# Fitting a nanobody to a mixed surface on RimM

A surface that mixes exposed hydrocarbon with charged groups poses a double problem: a binder must cover the nonpolar side chains without stranding the charges away from water or a partner. This site on the bacterial ribosome maturation factor RimM was such a surface, with leucines, a valine and prolines lying among acidic and basic residues. All structures and binding outcomes described here were predicted from modeled complexes, and none was measured.

Target sequence: MQLVVGRIGRPHGVRGDVTVEVRTDDPELRFAVGTPVATDPADRGPLVVTGRRWHKGVLLLTFEGVTDRDAAEELRGTMLVIDSSEVTPSDDPDEFHDHQLIGLAVETVSGEAVGEVEDVLHHGQDLLVVRRKGQEDALIPFVRALVPEVDVEAGRLVVDPPEGLL

Starting nanobody sequence: QVQLVESGGGLVQAGGSLRLSCTASGRTSSIFLTAWFRQAPGKEREFLATVGWKSGSPYYMDSVKGRFTISRDKGKNTVYLQMDSLKPEDTAVYYCTALSRDEKLEMYWGQGTQVTVSS

This is the structural model for those sequences.
Amino acid sequence: MQLVVGRIGRPHGVRGDVTVEVRTDDPELRFAVGTPVATDPADRGPLVVTGRRWHKGVLLLTFEGVTDRDAAEELRGTMLVIDSSEVTPSDDPDEFHDHQLIGLAVETVSGEAVGEVEDVLHHGQDLLVVRRKGQEDALIPFVRALVPEVDVEAGRLVVDPPEGLL
Amino acid sequence: QVQLVESGGGLVQAGGSLRLSCTASGRTSSIFLTAWFRQAPGKEREFLATVGWKSGSPYYMDSVKGRFTISRDKGKNTVYLQMDSLKPEDTAVYYCTALSRDEKLEMYWGQGTQVTVSS
């Protein structure tokens, strides 16, 4: 199964740098210098990372053979992908990768449907963005006290929402 | 595109209070939630509290529950963080954030405001 680990954005500068929207919780692994990265559409890659840096919170990559702005612009919108078999399951039973969490049905400890995990944010604290039908999306800290159960195989995640969370 | 501007930071003695404000401008109609984070020197960014933009319902992490109060004024496109019983460990740069959905989910950050709590 193909998993998106990033999306190439606009060129940065004139030497082939591109911005990358990070879609993985392990960018140091997925975008290490020397790493061949598959693409969608497949004919745009694989791309071999030759440089990686963070600039004002934005990931910038360079790739072998992509050395000017015109070449970088041709890559805009390209998805950086891996096969799901390349994702090593965590040894910690409480540790989950983003792709395991996105799409899970969310219900309360009493069994009430809440919505679906749309995204996972990583800003020192892992946070679930939960899309709800007819209500504002919820932002739920991903901690055991608030998320007592995650069942990836059943496709569901259980929350114990205190007042104000939902 | 949404711009967030924080204000109200400064130096305060332990046990004191500060009120931070954050004003949103630009395409604010798609904002559905606002939140405060902080980052102390050499530490990871810490999530503190949220408030639903439409509902006004707040949520607090345990580290600040009972001491901090988040609220918002939709008429002024402003979110507030009232910080009481401040401790030296609350010293940090405080960031206002907003989550918005127009075509896709977007997260916006202010530049931050420094809060320094002296003993």

Numbering is sequential along each chain and follows no antibody scheme. Each trial altered the incumbent, the best design up to that point.

## The binding loops and the target's strands

Trial 1 made the replacement L33V in CDR1, where the leucine had touched target L139. Under L33V, the interface was predicted to become stronger, and the variant became the incumbent. Valine kept the same contact, so the gain may have reflected a better fit of the shorter side chain.

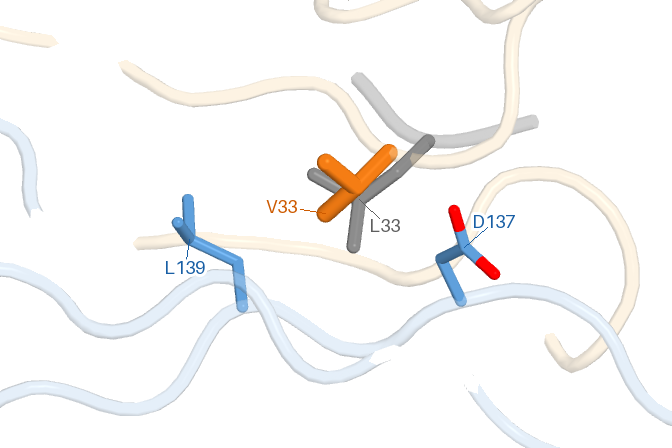
L33V beside target D137 and L139, with the old side chain in gray, the new one in orange and target residues in blue. Only one of the repeated predictions is pictured each time, with dashes for its possible hydrogen bonds; the discussion ignores those that don't recur across predictions.

Trial 2 introduced R101Y in CDR3. The arginine had formed salt bridges with target E118 and D137, while lying near the like charge of target R131. Taken alone, the variant was expected to bind far less tightly than the incumbent, and it was discarded. It could not be placed reliably on the target, plausibly because a neutral ring could not replace the salt bridges.

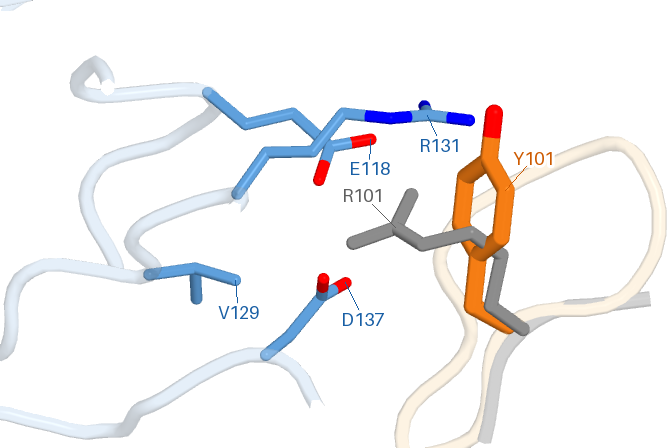
R101Y laid onto the earlier design's pose, with target E118, V129, R131 and D137.

Trial 3 combined G52K/L99F. The CDR2 glycine had only grazed target E136, and the CDR3 leucine had rested against target L139. In the model, the pair seemed to help binding, and both were carried forward. The lysine hydrogen-bonded to the backbone of target D137, and the phenylalanine reached target L121 as well as L139, although binder L105 lost contact with target D119. Either replacement, or both, could have supplied the gain.

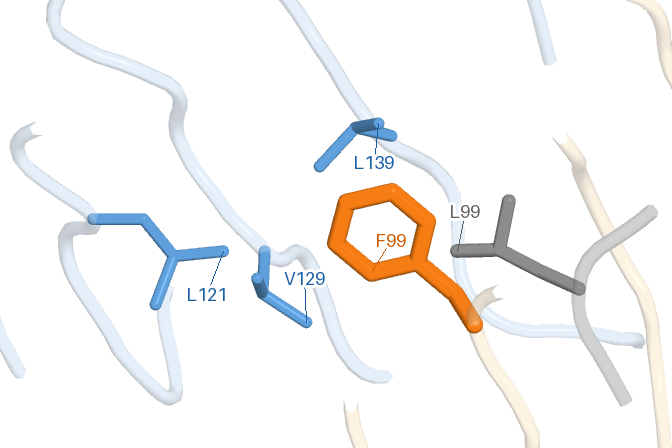
L99F with target L121, V129 and L139.

Trial 4 combined F32L/K52R. The CDR1 phenylalanine had lain against target E136 and D137, and the lysine had bonded to the backbone of the latter. After these replacements, the predicted affinity was lower, and neither was kept. Leucine retained the ring's partners. Arginine kept the backbone bond, added a salt bridge to target E136 and touched target G164 and L166, but lay near the positive target R132. Repulsion may have contributed, though the two replacements could not be judged separately.

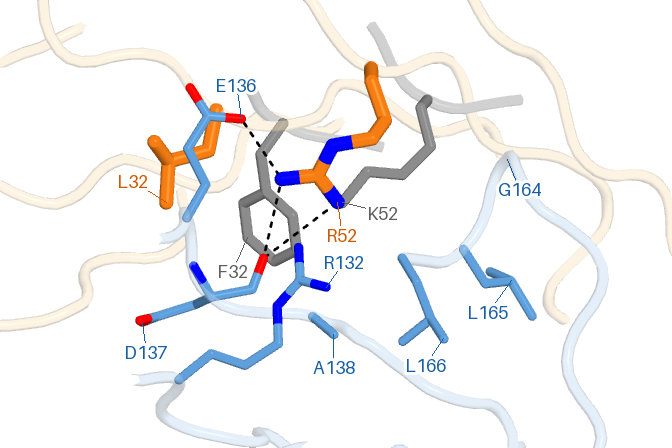
F32L/K52R with target R132, E136, D137, G164 and L166.

Trial 5 placed M107E in CDR3, where methionine had contacted target H123. Set against the incumbent, the variant's computed affinity came out ahead, and it became the new incumbent. Glutamate hydrogen-bonded to that histidine and leaned on target L121, while binder F37 gained contact with target L127. A carboxylate probably suited the polar histidine ring better than methionine had.

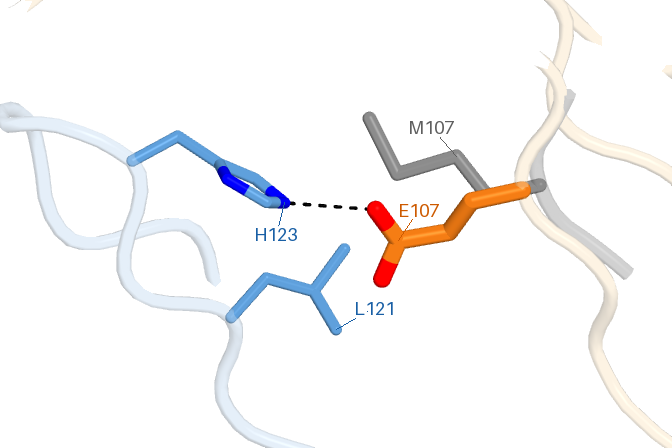
M107E with target L121 and H123.

## The proline-leucine patch and the acidic loop

Trial 6 made Y59V in CDR2, where tyrosine had spanned target P141, L146, P162 and L165. Under this replacement the modeled interface became weaker, so tyrosine stayed. Valine reached only P162 and L165 of that patch. The lost nonpolar coverage apparently outweighed a new salt bridge between binder K54 and target E136.

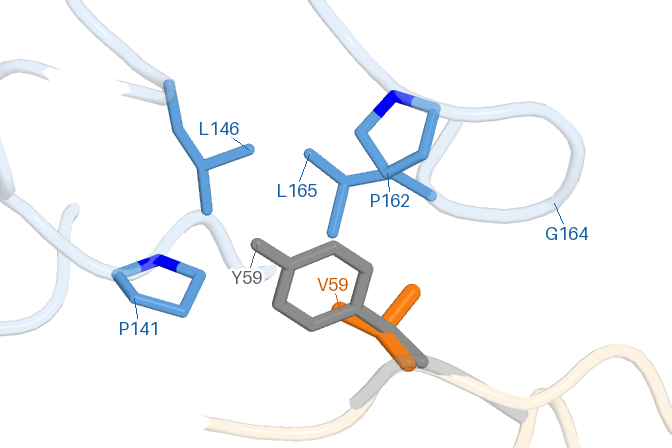
Y59V with target P141, L146, P162 and L165.

Trial 7 introduced F32I at the ring that lay against target E136 and D137. On its own, this variant was predicted to bind far less tightly than the incumbent and was set aside. Of those two residues, isoleucine touched only D137. Binder S57 lost target G164, while binder S55 gained hydrogen bonds to target E136 and binder K52 reached target L166. Branching close to the backbone may have disturbed how the loops sat.

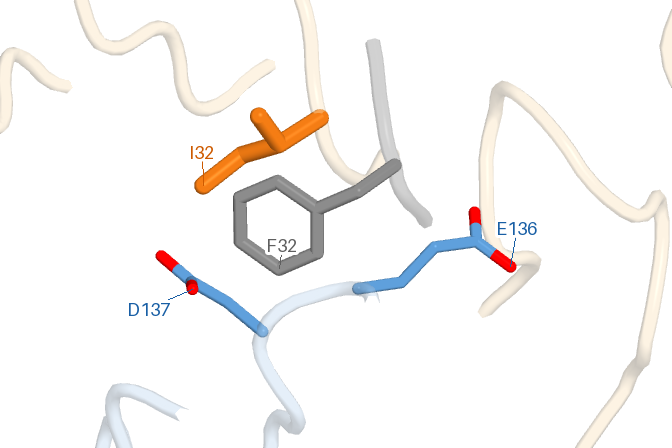
F32I with target E136 and D137.

Trial 8, F32T, put a small polar residue beside the same acidic pair. The replacement seemed to hurt predicted binding and was not kept. Threonine hydrogen-bonded to the side chain and backbone of target D137, but binder K52 lost its own bond to that backbone. The new bonds, including others from CDR2 to target E136, apparently did not repay the rearrangement.

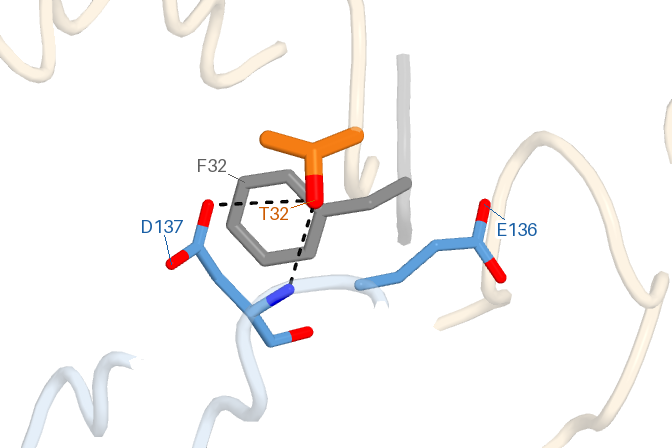
F32T with target E136 and D137.

Trial 9, Y59K, replaced the tyrosine covering the target's prolines and leucines. Afterward the computed affinity was far lower, and the incumbent stood. No dependable binding geometry emerged, but a flexible, charged side chain was probably a poor substitute for a ring on this nonpolar patch.

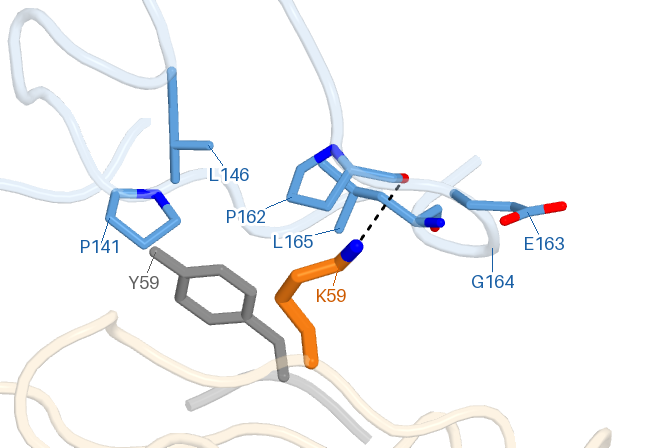
Y59K with target P141, L146, P162, E163 and L165.

## The strand surface and its neighboring loops

Trial 10 made L105F in CDR3, where leucine had contacted target L121 and V129. The variant's predicted affinity came out about even with the incumbent's, and leucine was retained. Phenylalanine met the same residues, suggesting that the extra bulk found little more to cover.

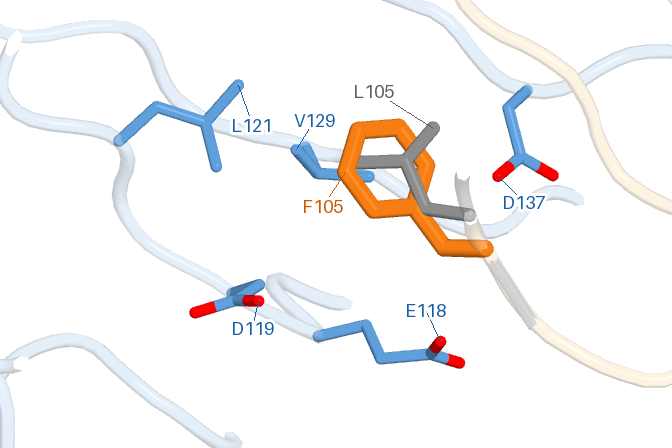
L105F with target E118, D119, L121 and V129.

Trial 11, Y59S, exchanged the ring spanning target P141, L146, P162 and L165 for serine. The interface was predicted to become much weaker, and the replacement was dropped. Serine touched only target L165, and binder F37 lost contact with target H123. Together with the valine and lysine variants, this implied that the patch needed a broad, largely nonpolar partner.

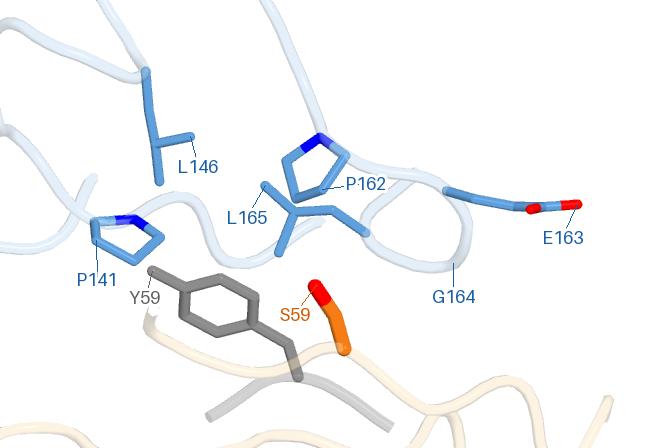
Y59S with target P141, L146, P162 and L165.

Trial 12 introduced F32R where phenylalanine had met target E136 and D137. Taken alone, the variant was expected to bind about as tightly as the incumbent, which remained in place. Arginine scarcely reached either residue. Elsewhere, binder V33 and S55 gained contacts with this acidic loop, while binder S57 lost target G164 and binder Y59 lost target L146. These shifts, perhaps aided by attraction between opposite charges, may have balanced out.

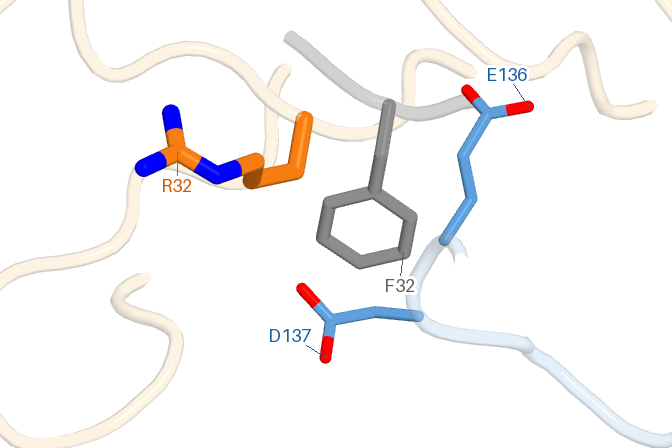
F32R with target E136 and D137.

Trial 13, F32Y, added a hydroxyl to the ring beside the same acidic pair. In the model this appeared to hurt binding, and phenylalanine stayed. Tyrosine kept both contacts and binder K54 gained a salt bridge to target E136, but binder K52 lost its bond to the backbone of target D137. That loss, also seen with threonine, may have mattered, although no simple rule of size or polarity explained every variant at binder position 32.

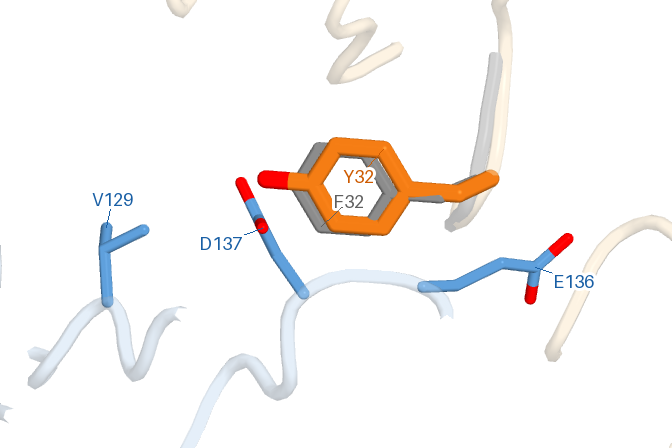
F32Y with target V129, E136 and D137.

Trial 14 made K52S. The lysine had hydrogen-bonded to the backbone of target D137 while lying near target R132. After K52S, the predicted affinity was far lower, so lysine was kept. Serine merely brushed target G164, and the nanobody shifted on the target. Reaching the backbone probably helped to hold the binder in position, despite the like charge nearby.

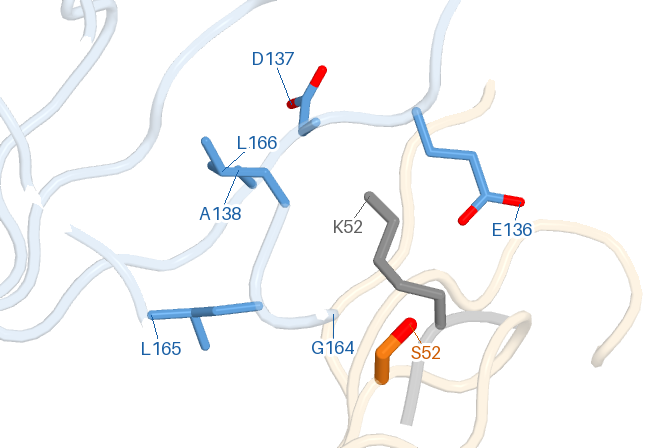
K52S with target E136, D137, A138 and G164.

Trial 15 introduced E107Y, where glutamate had touched target L121 and hydrogen-bonded to target H123. Set against the incumbent, the variant's computed affinity came out behind, and glutamate remained. Tyrosine kept the leucine contact but bonded to target D119 instead of the histidine. Since methionine had also lacked the histidine bond, that particular pairing seemed to matter.

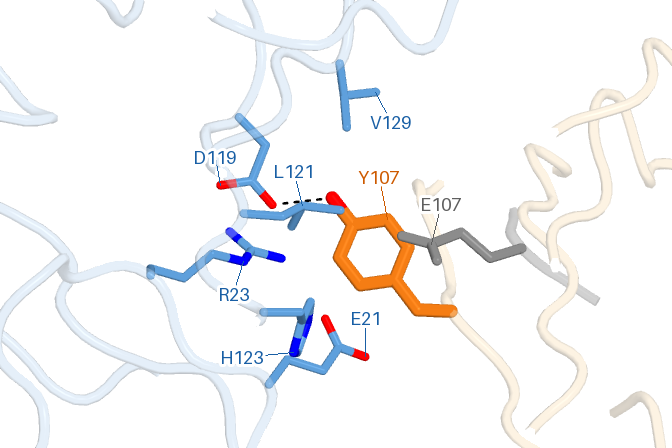
E107Y with target D119, L121, H123 and V129.

## The interface as a whole

The best design carried L33V/G52K/L99F/M107E and was predicted to bind far better than the starting nanobody, with a confidently modeled interface.

Final sequence: QVQLVESGGGLVQAGGSLRLSCTASGRTSSIFVTAWFRQAPGKEREFLATVKWKSGSPYYMDSVKGRFTISRDKGKNTVYLQMDSLKPEDTAVYYCTAFSRDEKLEEYWGQGTQVTVSS

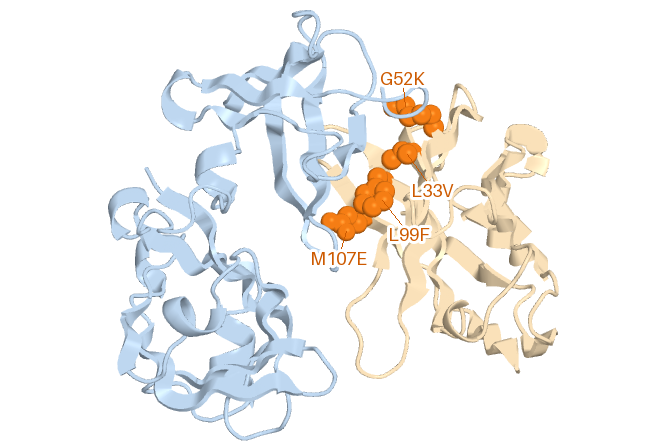
The whole final complex, with the target in pale blue, the binder in pale orange and the side chains that differ from the start as orange spheres.

The predictions favored nonpolar cover for the target's nonpolar surfaces. Binder V33 and F99 lay over target L139, and the broad ring of binder Y59 covered the proline-leucine patch, while leucine and phenylalanine served about equally at binder position 105. Framework residues F37, R45, F47, M61 and W109 of the binder also made contact but were never varied.

Around these surfaces, the predictions favored specific polar partners from the binder: R101 for target E118 and D137, K52 for the backbone of target D137, and E107 for target H123. At binder position 32 they favored phenylalanine, with arginine about level, over isoleucine, threonine or tyrosine. Elsewhere on the binder, they argued against a small or charged residue at 59, serine at 52, and tyrosine at 101 or 107.